# Designing a nanobody against the molybdopterin synthase sulfur carrier subunit

The target is a bacterial molybdopterin synthase sulfur carrier subunit.

Target sequence: MTVKVRFFAVLRERTGVSSTVLTFEGSPSVHEAWQLLQQQYPVLGPFSECVTFAVNREYVNQHHRLHDGDELALIPPVSGGCDREVQ

Starting nanobody, numbered sequentially: QVQLVESGGGLVQVGGSLRLSCVVSGSIPSIYSIGWYRQAPGKRREMVADIMEDGTEIYAGSVKGRFTISRDNAKKTSYLQMNNVKPEDTGVYYCRLWSSSEYWGQGTQVTVSS

This is the structural model for those sequences.
Amino acid sequence: MTVKVRFFAVLRERTGVSSTVLTFEGSPSVHEAWQLLQQQYPVLGPFSECVTFAVNREYVNQHHRLHDGDELALIPPVSGGCDREVQ
Amino acid sequence: QVQLVESGGGLVQVGGSLRLSCVVSGSIPSIYSIGWYRQAPGKRREMVADIMEDGTEIYAGSVKGRFTISRDNAKKTSYLQMNNVKPEDTGVYYCRLWSSSEYWGQGTQVTVSS
């Protein structure tokens, strides 16, 4: 299955691209896709706990299941959001 | 420096409509996204809608089909058309602009009454 990924704002700057494509053998969750993206783009690591997700132009949580041809958008957090969590 | 000024808030009856505007001024980045967020008393600020730098519109499920975000780059203005409003839409609505940095407006109050 194939998922189109969109990067915006600071995420686009840090990765150097506005989009990429992920290929999976199954039906991943948004969380699983996000983990793969962080492996491919280690610069995304600082955002691991606070990125907002949208699938096909609707905000979703990380448990949302992805299907072939879905568009996954990564939206950077509200300023200061990442620093509020003790992980 | 970027300044955002929201307007168009006020009192609206359940099922009614209201249009919010966000005027952007100052040293505006050539590429930016703009969004609308809201905060009800005692609640966290939540995402309502974003319109991305390429025109892609993203909505919260609770407003999809009822609200429409748009932008007019020539007027440096974003609009949030709120239709079929519900009591849960009550709150302060904030405009956010982001690129490499983010900027917020001061907010405009929307109150939905029966």

All structures and changes in binding described here are predicted, not measured.

## Round 1

Is the Trp98Ala/Ser99Tyr/Glu102Tyr variant worse at binding than the starting design?

Prediction: No, it is better. In the binder's CDR3, Ala98 gives up tryptophan's packing against target Ala9, Ile75 and Pro76, and Tyr99 only grazes the target. Tyr102 trades glutamate's hydrogen bond to target Ser79 for packing against Pro77, Val78 and Asp83. A ring may suit this largely nonpolar stretch, though no change is tested alone. All three carry forward.

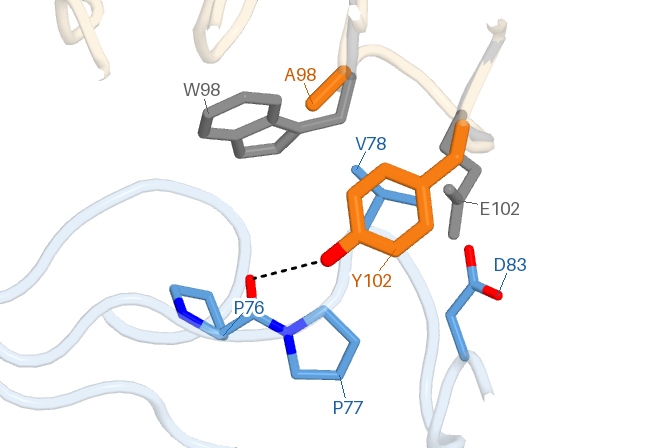
Glu102Tyr and Trp98Ala near target Pro76, Pro77, Val78 and Asp83, with the old binder laid onto the new pose (old side chains gray, new orange, target residues blue). Dashes in these pictures mark polar contacts in a single prediction; the text counts only contacts that most of the models share.

## Round 2

Does the Asp54Thr variant hold onto the target as well as the best design so far?

Prediction: No, it holds on far less well. Binder Asp54, in CDR2, forms a salt bridge with target Arg6. Neutral threonine cannot, but the variant has no reliable modelled placement, so the cause is uncertain. Asp54 stays.

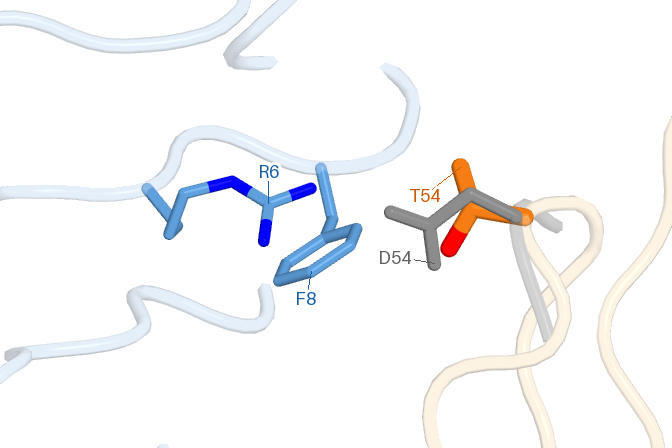
Asp54Thr near target Arg6 and Phe8, with the variant laid onto the earlier pose.

## Round 3

How does Glu53Gly change affinity for the target?

Prediction: It probably lowers it sharply. Binder Glu53 lies against target Phe8, hydrogen-bonds to the Ala9 backbone and forms a salt bridge with Arg12, on a helix. Glycine keeps none of this and may also loosen CDR2. Binder Asp50 loses a hydrogen bond to target Tyr59 too. Glu53 stays.

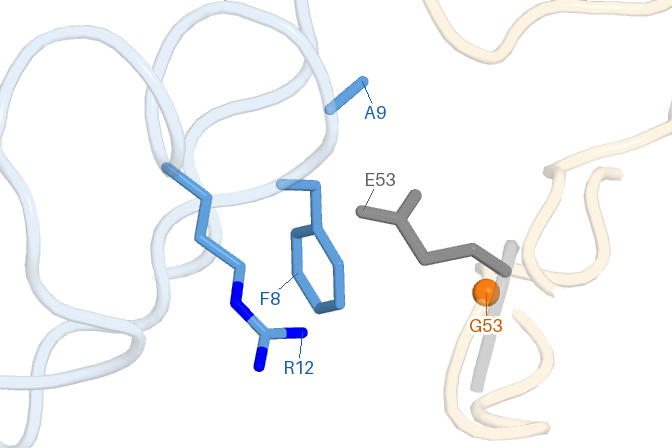
Glu53Gly near target Phe8, Ala9 and Arg12.

## Round 4

Is Tyr32Ile/Asp50Ser/Ile58Val worse at binding than the best design so far?

Prediction: Yes, worse. In the binder's CDR1, Ile32 loses tyrosine's contact with target Ala9 and hydrogen bond to Glu13. Binder Ser50 still hydrogen-bonds to target Tyr59 but touches it less, while binder Val58 keeps isoleucine's partners, including Ala54 and Ile75. Smaller side chains may fit more loosely, but the cost cannot be divided among them. None is kept.

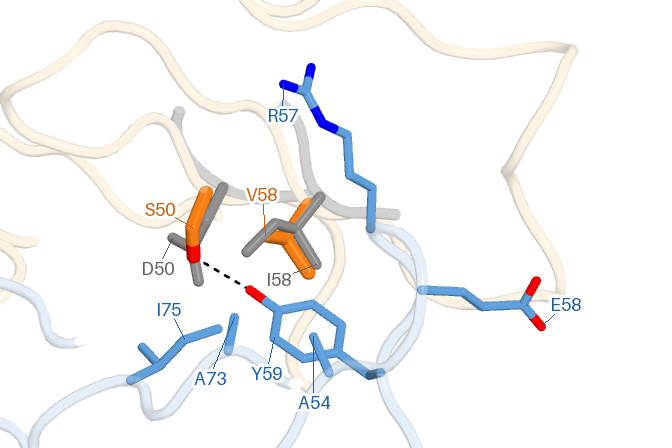
Ile58Val and Asp50Ser near target Ala54, Arg57, Glu58, Tyr59, Ala73 and Ile75.

## Round 5

Does the Thr56Tyr variant still hold onto the target as well as before?

Prediction: Yes, and even better. Binder Thr56, in CDR2, touches only target Phe8 and Arg57. Tyrosine also reaches Arg6, Glu71 and Ala73 on the target's strands, and hydrogen-bonds to Glu71. Its ring likely covers nonpolar surface that threonine leaves open, outweighing a lost contact between binder Ile58 and target Arg57. Tyr56 carries forward.

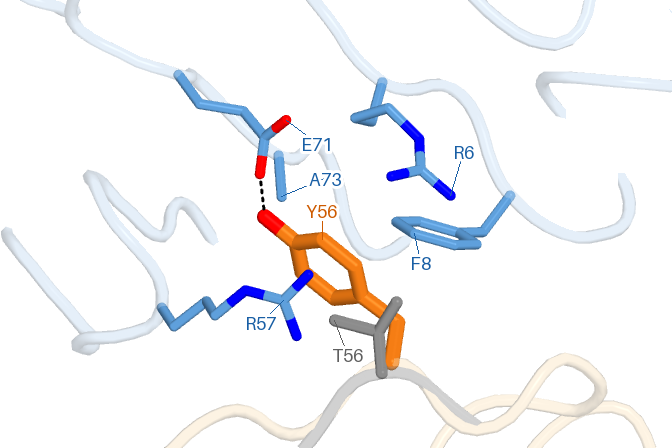
Thr56Tyr near target Arg6, Phe8, Arg57, Glu71 and Ala73.

## Round 6

How does Asp54Trp/Tyr56Pro/Tyr59Phe change affinity?

Prediction: It probably lowers it greatly. These CDR2 changes replace the acid facing target Arg6, remove the ring covering Phe8 and take the hydroxyl off binder Tyr59, whose backbone pairs with target Arg57 and Tyr59. No dependable pose emerges, so the new contacts are unknown. The changes are dropped.

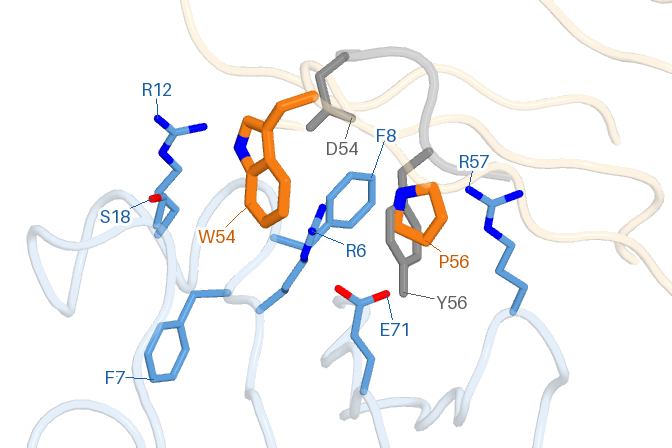
Tyr56Pro and Asp54Trp with target Arg6, Phe7, Phe8, Arg12, Ser18, Arg57 and Glu71.

## Round 7

Is Asp54His worse at binding than the best design so far?

Prediction: No, they are comparable. Binder His54 makes no lasting contact, so the salt bridge to target Arg6 disappears, as does a backbone hydrogen bond from binder Asp50 to target Tyr59. The bridge therefore seems dispensable, and its loss alone cannot explain round 2. Threonine's branched shape might distort the loop. With no gain, Asp54 stays.

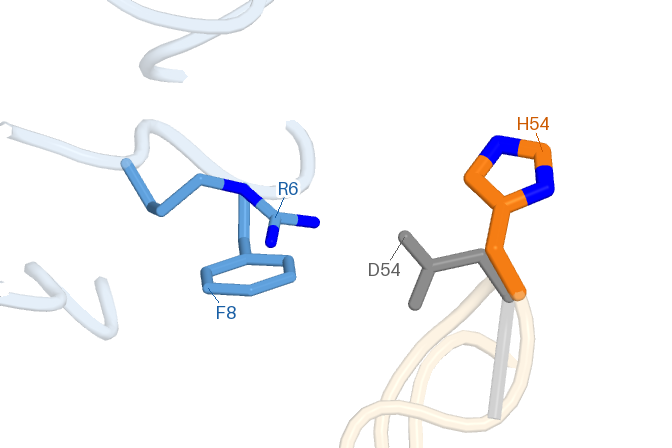
Asp54His near target Arg6 and Phe8.

## Round 8

Does Met52Gln/Asp54Ser/Tyr59Leu hold onto the target as well as before?

Prediction: No, it holds on less well. Binder Gln52 still meets target Phe8, though its polar amide may suit that ring less than methionine does. Binder Ser54 loses the bridge to target Arg6, while binder Leu59 preserves the backbone pairing. Binder Asp50 and Glu53 also lose their bonds to target Tyr59 and Arg12, respectively, suggesting that CDR2 shifts. Nothing is kept.

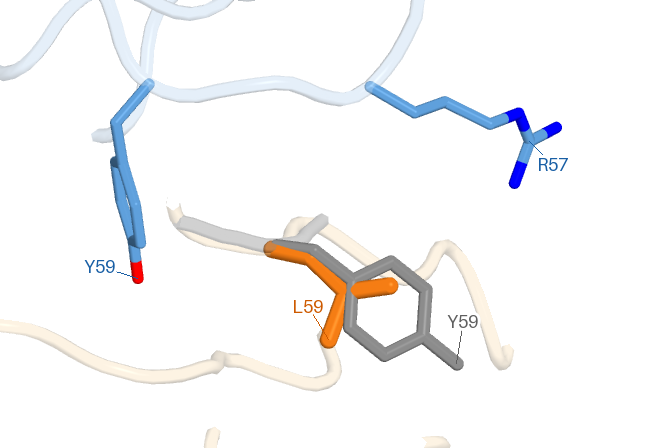
Tyr59Leu near target Arg57 and Tyr59.

## Round 9

How does Glu53Arg/Tyr56Phe/Tyr102Leu change affinity?

Prediction: It probably lowers it. Binder Arg53 loses the salt bridge and puts a positive charge near target Arg12. Binder Phe56 keeps tyrosine's packing but cannot hydrogen-bond to target Glu71, and binder Leu102 touches target Val78 but no longer Pro77. Any of these could outweigh the new backbone bonds between binder Tyr99 and target Ser79. The variant is set aside.

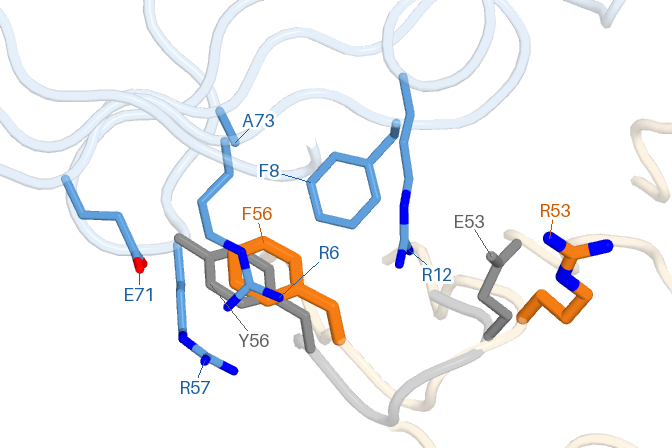
Tyr56Phe and Glu53Arg near target Arg6, Phe8, Arg12, Arg57, Glu71 and Ala73.

## Round 10

Is Tyr32Thr/Asp54Glu/Tyr56Arg worse at binding than the best design so far?

Prediction: Yes, far worse, and its position on the target is uncertain. The binder loses the ring at 32, which now lies against target Ala9 and Pro76, and the ring at 56. Binder Glu54 retains the negative charge on a longer side chain. No single change can be blamed, and none is kept.

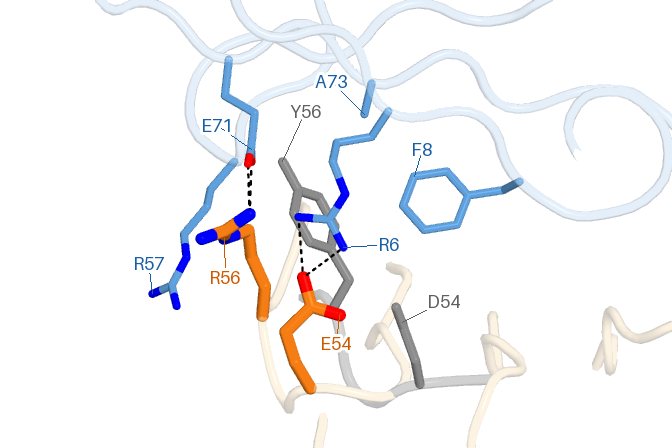
Tyr56Arg and Asp54Glu with target Arg6, Phe8, Arg57, Glu71 and Ala73.

## Round 11

Does Tyr56Asn/Glu57Asp hold onto the target as well as before?

Prediction: No, it holds on much less well. Binder Asn56 hydrogen-bonds to target Arg57, and binder Asp57 gains a salt bridge with it. However, position 56 no longer reaches target Arg6, Phe8, Glu71 or Ala73. The new polar bonds apparently cannot replace that broad packing. Both changes are dropped.

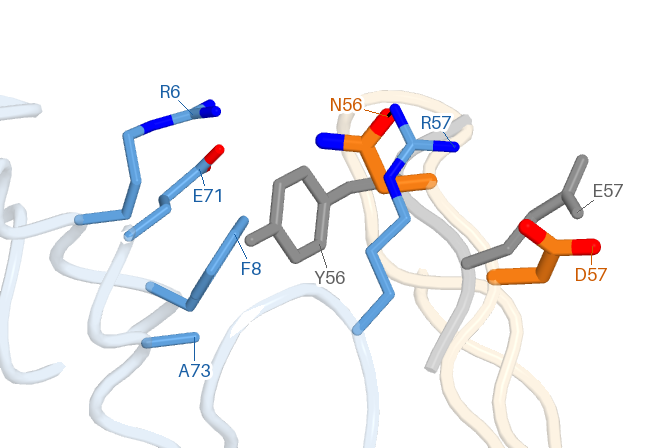
Tyr56Asn and Glu57Asp near target Arg6, Phe8, Arg57, Glu71 and Ala73.

## Round 12

How does Tyr56Arg alone change affinity?

Prediction: It probably lowers it sharply, and the complex cannot be modelled with confidence. Arginine could in principle pair with target Glu71, but it removes the ring and brings positive charge near target Arg6 and Arg57. This change may be enough to explain round 10. Tyr56 stays.

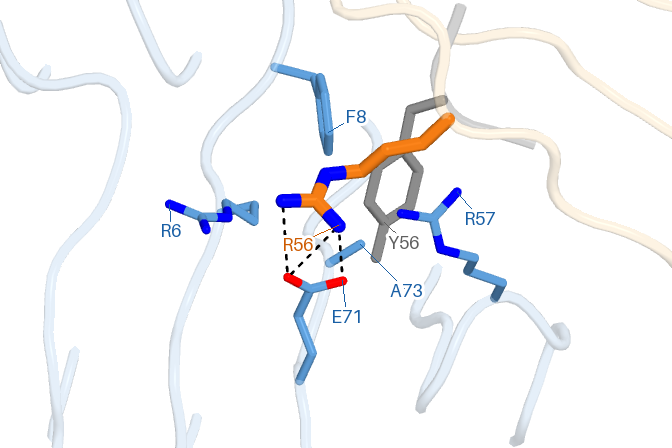
Tyr56Arg with target Arg6, Phe8, Arg57, Glu71 and Ala73.

## Round 13

Is Tyr56Val worse at binding than the best design so far?

Prediction: Yes, far worse. Binder Val56 touches only target Phe8 and Arg57, much as the original threonine did. Being nonpolar seems insufficient without the reach to Arg6, Glu71 and Ala73. Tyr56 is retained.

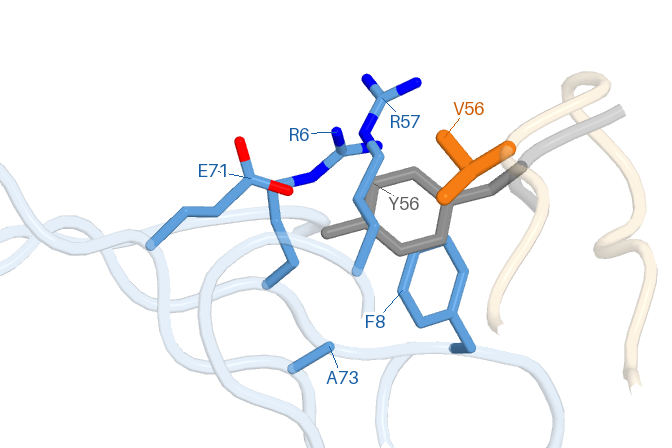
Tyr56Val near target Arg6, Phe8, Arg57, Glu71 and Ala73.

## Round 14

Does Ile58His/Tyr59His/Tyr102Phe hold onto the target as well as before?

Prediction: No, it holds on far less well. Binder Ile58 nestles among target Ala54, Glu58, Tyr59 and Ile75, where polar histidine may fit poorly. The other changes alter the side chain at the backbone pairing and remove the hydroxyl near target Val78. Without a trustworthy pose, the cause remains open. All are dropped.

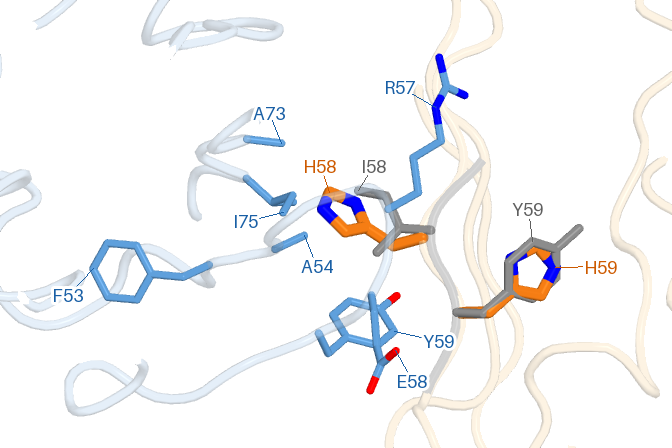
Ile58His and Tyr59His near target Ala54, Arg57, Glu58, Tyr59 and Ile75, with the variant laid onto the earlier pose.

## Round 15

How does Tyr32Gln/Tyr99Ser change affinity?

Prediction: It probably raises it. Binder Gln32 keeps tyrosine's contact with target Ala9 and hydrogen bond to the Pro76 backbone, and now reaches Val78. Binder 99, serine again, still only brushes Val78. Binder Tyr102 gains a hydrogen bond to the Val78 backbone, while binder Asp50 loses one to target Tyr59. Slimmer side chains may let the loops settle better. Both changes carry forward.

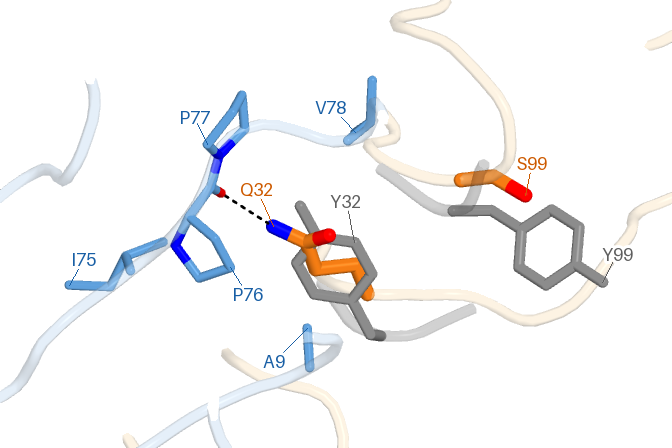
Tyr32Gln and Tyr99Ser near target Ala9, Ile75, Pro76, Pro77 and Val78.

## Round 16

Is Gln32Tyr/Ser100Thr/Ser101Leu worse at binding than the best design so far?

Prediction: Yes, worse. The restored binder Tyr32 makes no stable contact, and Thr100 and Leu101 in CDR3 merely skim the target. Binder Tyr102 loses its hydrogen bond to target Val78, although binder Asp50 regains its own to target Tyr59. This fits a preference for Gln32 without isolating it. None is kept.

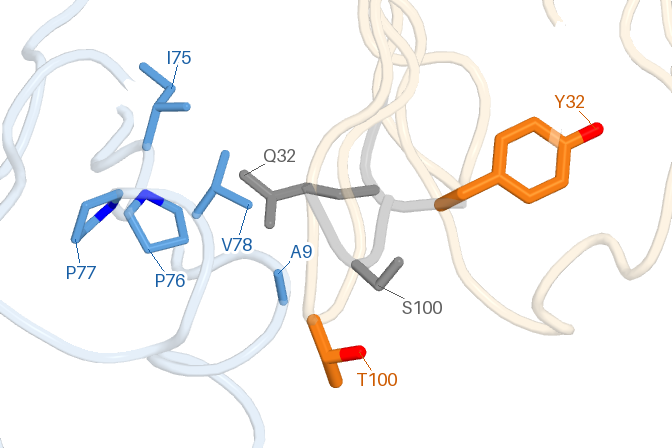
Gln32Tyr and Ser100Thr near target Ala9, Ile75, Pro76, Pro77 and Val78.

## Round 17

Does Tyr56Pro/Tyr59Val hold onto the target as well as before?

Prediction: No, it holds on much less well. Binder Val59 maintains the backbone pairing, but binder Pro56 reaches only target Phe8 and Arg57. Salt bridges to target Arg6 and Arg12 vanish, while others form with Arg57 and Glu58. Proline probably both leaves surface uncovered and bends CDR2. Neither change is kept.

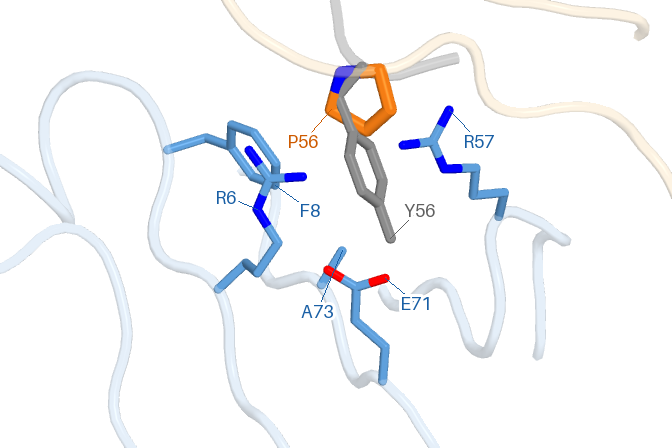
Tyr56Pro near target Arg6, Phe8, Arg57, Glu71 and Ala73.

## The best design overall

The round 15 design is the best, carrying Tyr32Gln/Thr56Tyr/Trp98Ala/Glu102Tyr relative to the start. It is predicted to bind far better than the starting nanobody, with a confidently modelled interface.

Final sequence: QVQLVESGGGLVQVGGSLRLSCVVSGSIPSIQSIGWYRQAPGKRREMVADIMEDGYEIYAGSVKGRFTISRDNAKKTSYLQMNNVKPEDTGVYYCRLASSSYYWGQGTQVTVSS

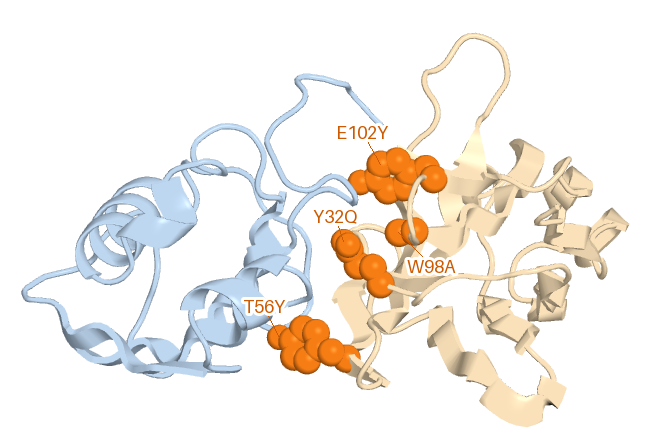
The whole final complex, with the target pale blue, the binder pale orange and side chains that differ from the start as orange spheres.

## What this target wants from a binder

The predictions favor an interface built on CDR2. Binder position 56 does best with tyrosine, which covers target Phe8 and its neighbors and hydrogen-bonds to Glu71. Position 53 favors an acid facing target Arg12. Binder Met52 and Ile58 supply nonpolar packing around target Phe8, Ala54 and Ile75, while binder Tyr59 pairs through its backbone with target Arg57 and Tyr59. At binder 54, aspartate and histidine fare similarly.

Along the target's Pro76–Val78 loop, the predictions favor binder Gln32 and Tyr102, which combine packing with hydrogen bonds to the target backbone, though neither is tested alone.

They argue against small or positively charged residues at binder 56, glycine at 53 and threonine at 54. Less certainly, they disfavor arginine at 53, histidine at 58 and giving up broad packing to gain a salt bridge.